Researcher: How can a binder cover an oily patch while also suiting the charged side chains around it? That is the problem posed by a site on the ribosomal protein eL8/eL30/eS12/Gadd45 domain-containing protein from Oscillospiraceae.

The target sequence is: MNNDRLLNFLGICKRAGMLLSGAETVTKAVNEGKAQLVLYAADVSENSLKGVLKAADANHVTAKRITHSKEELSFALGKHCGIVCTTDPGFAKKMIELTN

The starting 90-residue minibinder is: PSIEEIKAVIEDAKKLRKKFRRGEISRAEARRQLRAIVEKHRKTLEEAGLWKSAMNLVGMKIGDDEYMDMVIWIVIKLLEDKIREIKAAQ

The two are predicted to dock like this:
């Protein structure tokens, strides 16, 4: 498994205090107009996603499925996590670049 | 903190990043120099509310050069964001 640039960047963002994680926390940030980008693991259940995706759609926030599993994302972040967001436009732009 | 004080930190960090990207210093030396920059500008970083974030970043275990470059970039990014925040409040 290659050392993944996106997962590395997310780990650094978390260490810097610039990453929000968890469905409830991310949904709140989206509804408050603070979330700039939502990322979610490839295998997060639709039940876990429905609130976040509905909020993202209603608030015109990009929500993107990444190719990584919940297990891979959780390992990179050091906690159980399938859904994250950033509130910073610059981090969001970098994350988008790294998903390609 | 003043915009000029924040720019001084950015200038130091950008010079470091340039040396590192050119291969002029090792990853370990880049980490030591980043910590030195952060310590040098402690008061500015504390006033900007970025001290904890900066110290967390310089304390990370950094296993390859791309990871080190990302860390330096994030330090610069946080400072540039602070300048934009200050300008928006003026």
């Amino acid at each position: 498994m290659n050392n993944d640039r996106l997962l590395n960047f997310l780990g650094i963002c978390k260490r810097a205090g610039m990453l929000l994680s968890g469905a409830e926390t991310v949904t709140k940030a989206v509804n408050e107009g603070k979330a700039q980008l939502v990322l979610y693991a490839a295998d997060v259940s639709e039940n876990s996603l429905k609130g976040v995706l509905k909020a993202a759609d209603a608030n015109h926030v990009t929500a993107k499925r990444i190719t990584h599993s919940k297990e891979e994302l959780s390992f990179a972040l050091g906690k159980h996590c399938g859904i994250v967001c950033t509130t910073d436009p610059g981090f969001a732009k970098k994350m988008i670049e790294l998903t390609n | 903190p003043s915009i000029e004080e924040i720019k001084a930190v950015i200038e130091d960090a950008k010079k470091l990043r340039k040396k590192f990207r050119r291969g002029e210093i090792s990853r370990a030396e880049a980490r030591r120099q980043l910590r030195a920059i952060v310590e040098k500008h402690r008061k500015t970083l504390e006033e900007a509310g970025l001290w904890k974030s900066a110290m967390n970043l310089v304390g990370m275990k950094i296993g390859d050069d791309e990871y080190m470059d990302m860390v330096i970039w994030i330090v610069i990014k946080l400072l540039e964001d602070k300048i934009r925040e200050i300008k928006a409040a003026q």

Modeller: Every structure here is computed, and every outcome is inferred from those structures, with nothing measured.

Researcher: The starting design is our template, the best so far. Its M70, on helix 4, rests against target R5, F9 and I12. What does M70→R do?

Modeller: The predicted effect is negative. No reliable binding arrangement emerges, probably because arginine brings charge to a nonpolar surface beside the positive R5.

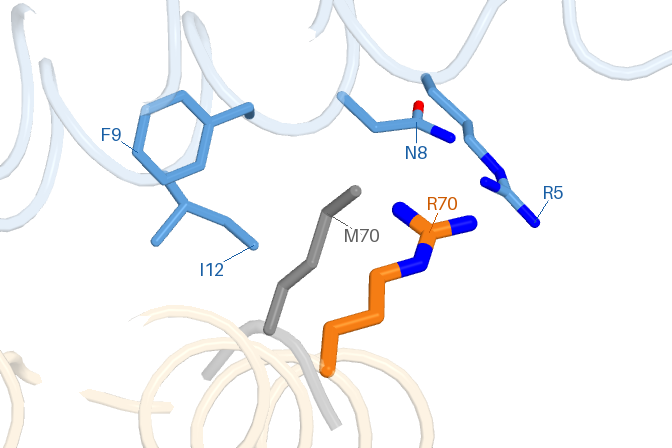
Binder M70→R, with the old side chain gray, the new one orange, and target R5, N8, F9 and I12 blue. These views use one predicted model apiece and draw its polar contacts as dashes; some don't hold up in repeat predictions, and the text doesn't count them.

Researcher: Binder I74, one turn along, touches target F9, I12 and F91. What about I74→E?

Modeller: This has a negative predicted effect, and the binder's placement becomes uncertain. Burying a carboxylate among hydrophobic residues likely costs its hydration with nothing in return.

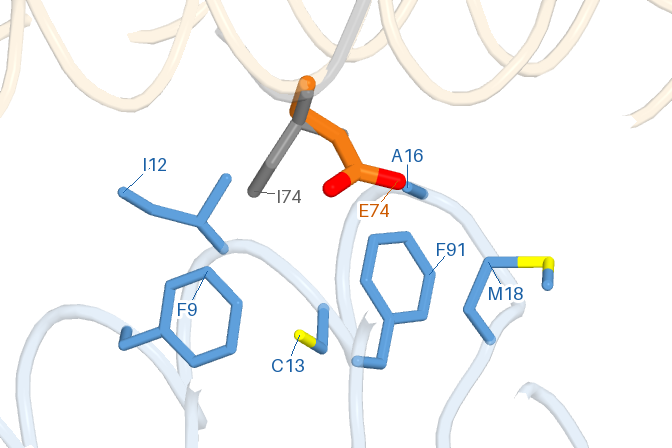
Binder I74→E, overlaid on the earlier design's pose, with target F9, I12 and F91.

Researcher: On helix 3, binder N56 lies against target R15, with hydrogen bonds involving each one's backbone. And N56→D?

Modeller: The predicted effect is neutral, so the template stays. D56 keeps only the bond from its own backbone, while binder M70 leaves target R5 and binder W73 leaves target K94. Attraction to R15 may offset those losses.

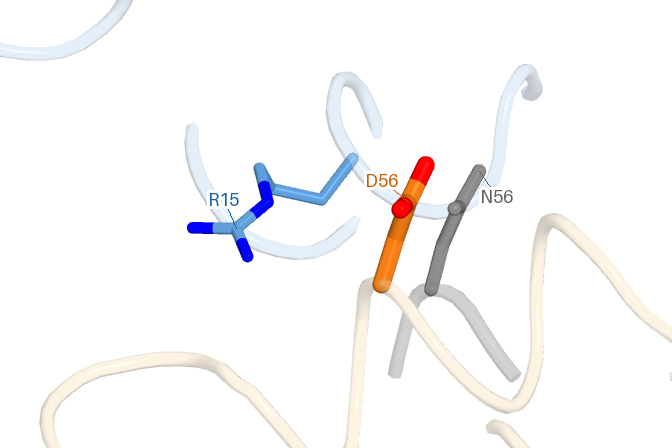
Binder N56→D beside target R15.

Researcher: Binder D81, on helix 4, sits near target D88. How does D81→K fare?

Modeller: Its predicted effect is positive, and K81 enters the template. The lysine lies against target M18, though binder K77 loses target G90. Removing repulsion between two acids is a likely reason for the gain.

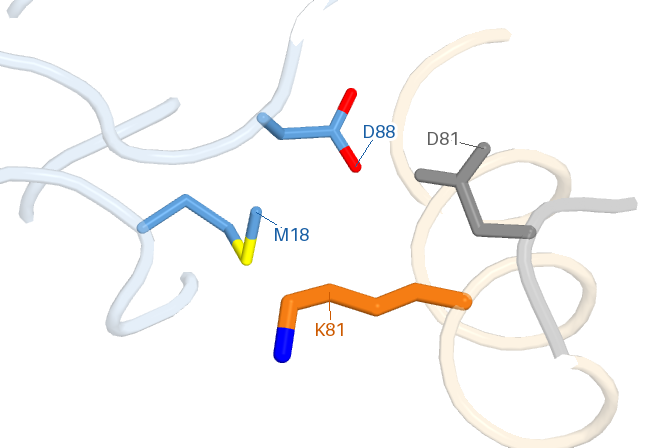
Binder D81→K with target M18 and D88.

Researcher: The next step pairs N56→E with Y67→L. Binder N56 hydrogen-bonds through its backbone to target R15, and Y67, on helix 4, touches target N8 and I12.

Modeller: Together they have a positive predicted effect, and both are carried forward. E56 keeps the backbone bond and adds a salt bridge to R15, while L67 retains only N8. The charge pair or the smaller side chain could help, but neither substitution can be credited alone.

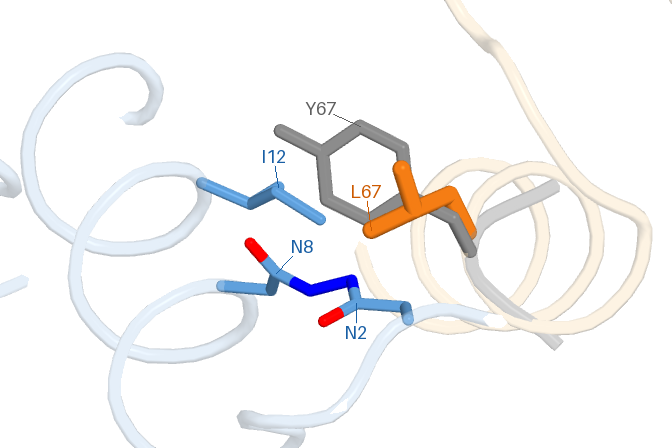
Binder Y67→L with target N2, N8 and I12.

Researcher: In this template, binder M70 contacts target F9 and I12. What happens with M70→F?

Modeller: It is neutral in the prediction, and methionine stays. The ring keeps both contacts and reaches target L98, so it appears to fit without offering an advantage.

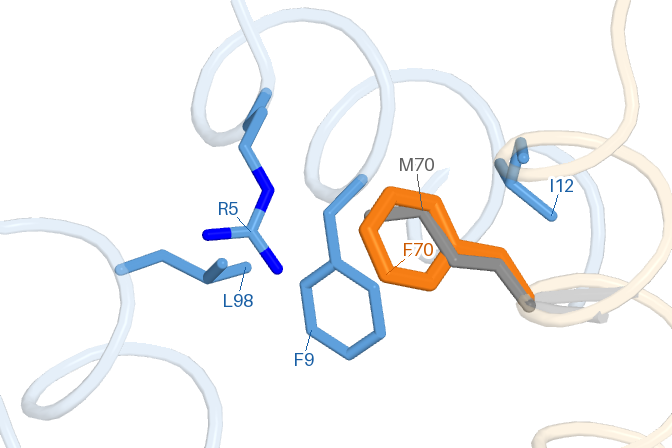
Binder M70→F with target R5, F9, I12 and L98.

Researcher: And M70→I, at the same spot against F9 and I12?

Modeller: The predicted effect is strongly negative. I70 touches only F9, binder V71 also loses target I12, and the E56 salt bridge breaks. Isoleucine branches next to the backbone, unlike methionine or phenylalanine, so shape probably matters as well as oiliness.

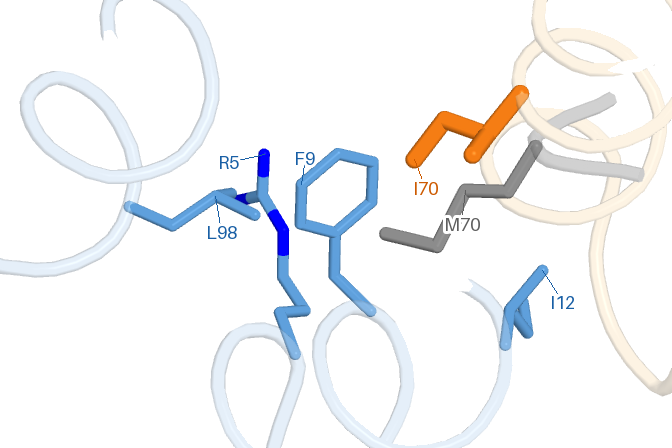
Binder M70→I with target R5, F9, I12 and L98.

Researcher: Binder E56 has its backbone bond and salt bridge to target R15, and W73, on helix 4, covers target F9, F91 and K94. What of E56→W with W73→T?

Modeller: For the pair, the predicted effect is strongly negative, with no dependable model of the complex. Losing the charge pair, adding bulk at 56 or removing the ring at 73 could each contribute.

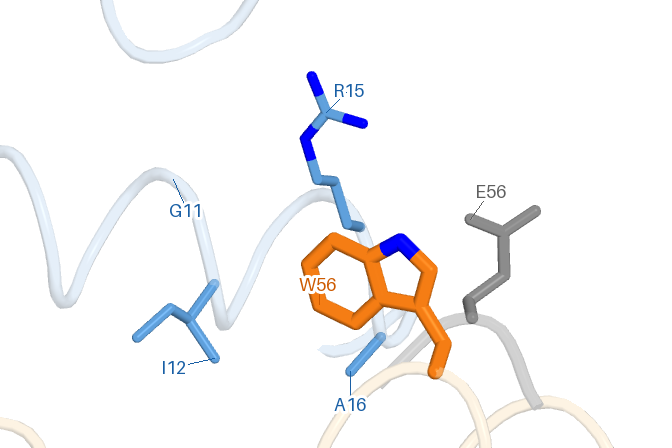
Binder E56→W with target G11, I12, R15 and A16.

Researcher: Binder V71, on helix 4, meets target I12. How about V71→F?

Modeller: A large negative effect is predicted. F71 still meets I12, but binder M70 trades I12 for target K94, and binder W73 gains target G90. The bulky ring may push its neighbours out of place.

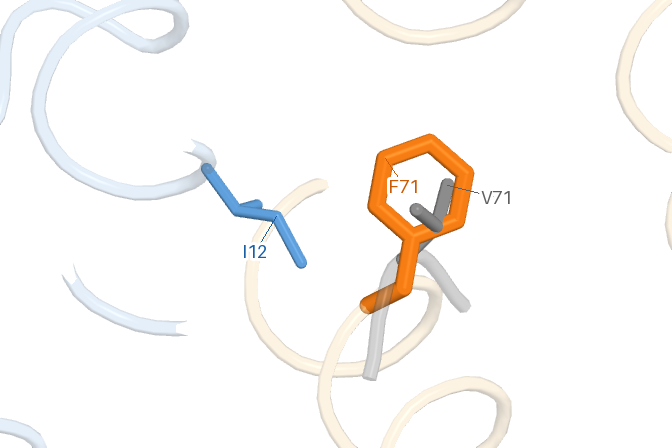
Binder V71→F beside target I12.

Researcher: Binder K81 rests on target M18. What does K81→L give?

Modeller: A negative predicted effect, so lysine stays. Leucine touches both M18 and target D88, but presumably suits that acid less well than a positive side chain does.

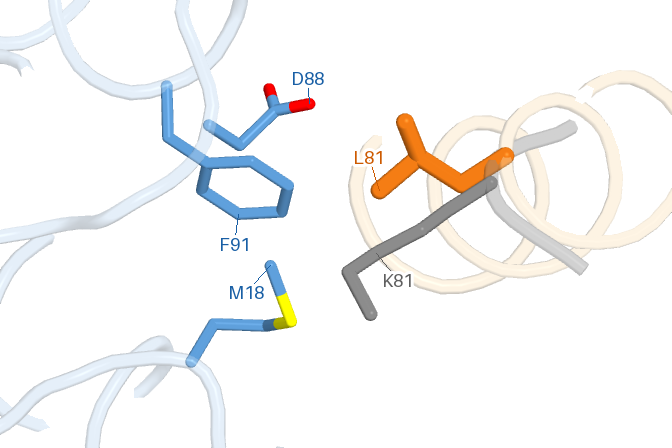
Binder K81→L with target M18, D88 and F91.

Researcher: Back to binder I74, against target F9, I12 and F91. What about I74→N?

Modeller: Here the predicted effect is strongly negative, and the binder finds no well-defined position. Even an uncharged amide needs hydrogen-bond partners, which this patch probably cannot supply.

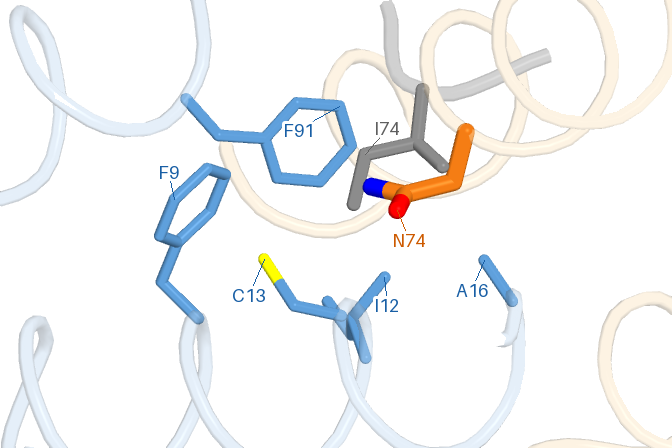
Binder I74→N with target F9, I12, A16 and F91.

Researcher: M60, in a binder loop, lies against target I12 and R15. And M60→E?

Modeller: The effect is predicted to be negative. E60 forms a salt bridge with R15, but binder E56 loses its own, and neither position 60 nor M70 now touches I12. The binder seems to give up nonpolar contact merely to relocate a charge pair.

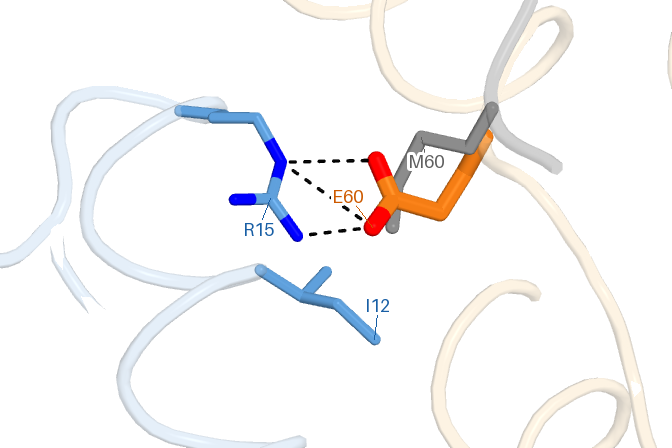
Binder M60→E with target I12 and R15.

Researcher: Binder L78, on helix 4, touches target M18. What follows from L78→M?

Modeller: The prediction is essentially unchanged, and leucine is kept. M78 touches target A16 instead, and the E56 salt bridge disappears. One nonpolar contact may simply stand in for another.

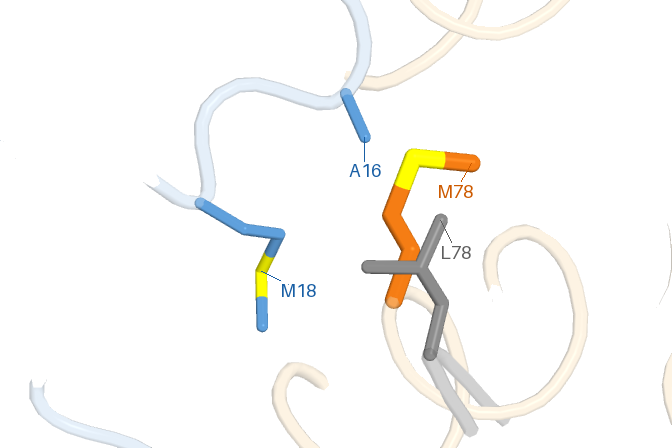
Binder L78→M with target A16 and M18.

Researcher: Binder E66, on helix 4, lies against target R5 and forms a salt bridge with it. What does E66→D do?

Modeller: This step has a positive predicted effect, and D66 joins the template. Both interactions persist, so the contacts do not explain the gain. Perhaps the shorter side chain loses less freedom on pairing.

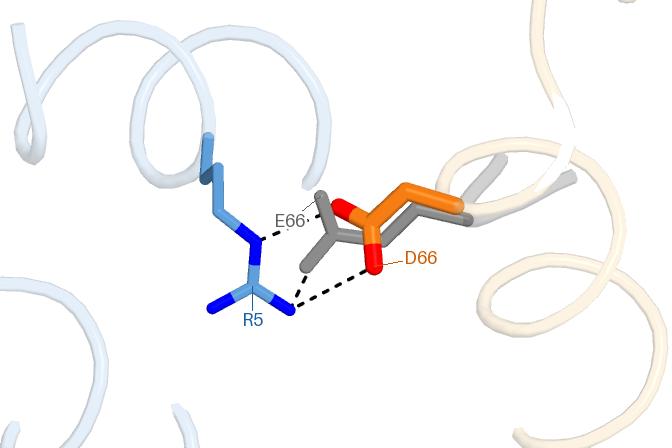
Binder E66→D beside target R5.

Researcher: Binder I74 still contacts target F9, I12 and F91. How does I74→G fare?

Modeller: The predicted effect is positive, and G74 is carried forward. Glycine only grazes target I12, A16 and F91. Binder L57 moves from target A16 to I12 and R15, E56 rests against R15 without its salt bridge, and M70 loses a contact with R5. Removing the side chain may let the helices settle differently without burying a polar side chain, as glutamate or asparagine would.

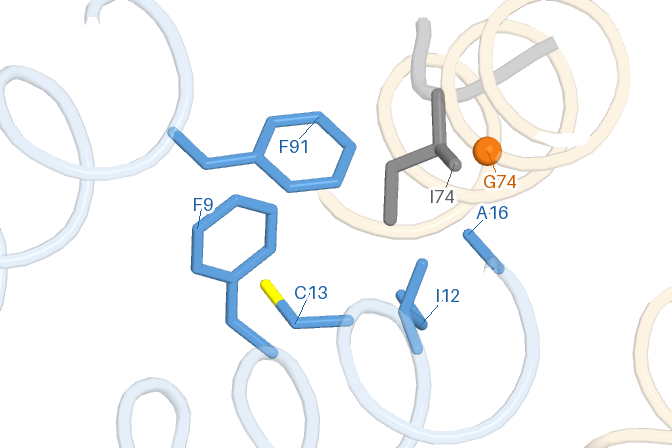
Binder I74→G with target F9, I12, A16 and F91.

Researcher: Binder W73 now covers target F9, G90, F91 and K94. What about W73→Y?

Modeller: Its predicted effect is positive, so the template takes Y73. Tyrosine keeps G90 and F91, and both touches and hydrogen-bonds to target D88. Binder L67 shifts from target N8 to F9, M60 gains target G11, M70 gains F91, and K81 loses a contact with target G17. The hydrogen bond and the repacking around a smaller ring may both help.

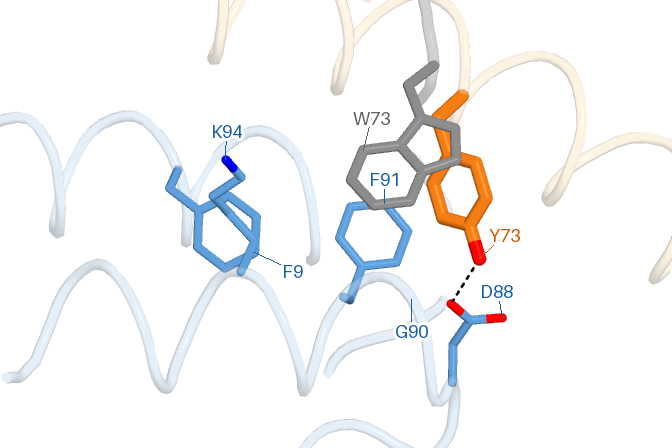
Binder W73→Y with target F9, D88, G90, F91 and K94.

Researcher: With binder V71 still against target I12, what does V71→F do in this template?

Modeller: The predicted effect is strongly negative, and valine stays. F71 hardly reaches I12, and binder E56, M60 and K77 lose their packing against target R15, G11 and F91, respectively. Both templates seem to lack room for the ring.

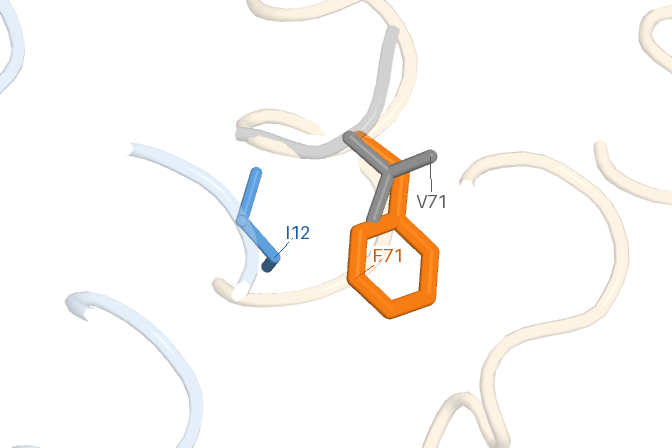
Binder V71→F beside target I12.

Researcher: Which design ranks highest overall?

Modeller: The one carrying N56→E, E66→D, Y67→L, W73→Y, I74→G and D81→K. It ranks far above the start, with a confidently predicted interface.

Its sequence is: PSIEEIKAVIEDAKKLRKKFRRGEISRAEARRQLRAIVEKHRKTLEEAGLWKSAMELVGMKIGDDDLMDMVIYGVIKLLEKKIREIKAAQ

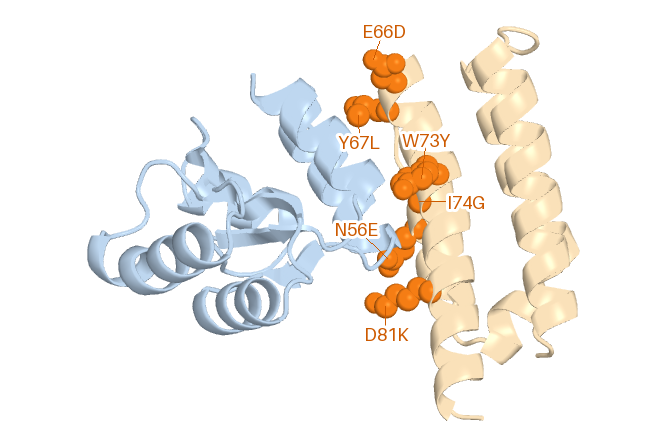
The final complex, with the target pale blue, the binder pale orange, and side chains that differ from the start as orange spheres.

Researcher: So what does this target want from a binder?

Modeller: The predictions favor a well-fitted nonpolar cover over target F9, I12 and F91, supplied largely by binder L57, M60, L67, M70 and V71. Position 70 accepts methionine or phenylalanine, 71 prefers compact valine to a ring, and 74 does best with glycine among the residues tried.

Around that centre, they favor complementary polar groups: aspartate at binder 66 for target R5 and K94, tyrosine at 73 and lysine at 77 for target D88, and lysine at 81 beside target G17 and M18. Binder E56 rests against target R15, though a salt bridge there appears dispensable.

They disfavor charged or polar side chains in the oily centre, isoleucine at 70, an acid at 81, and giving up nonpolar contact at 60 for a charge pair.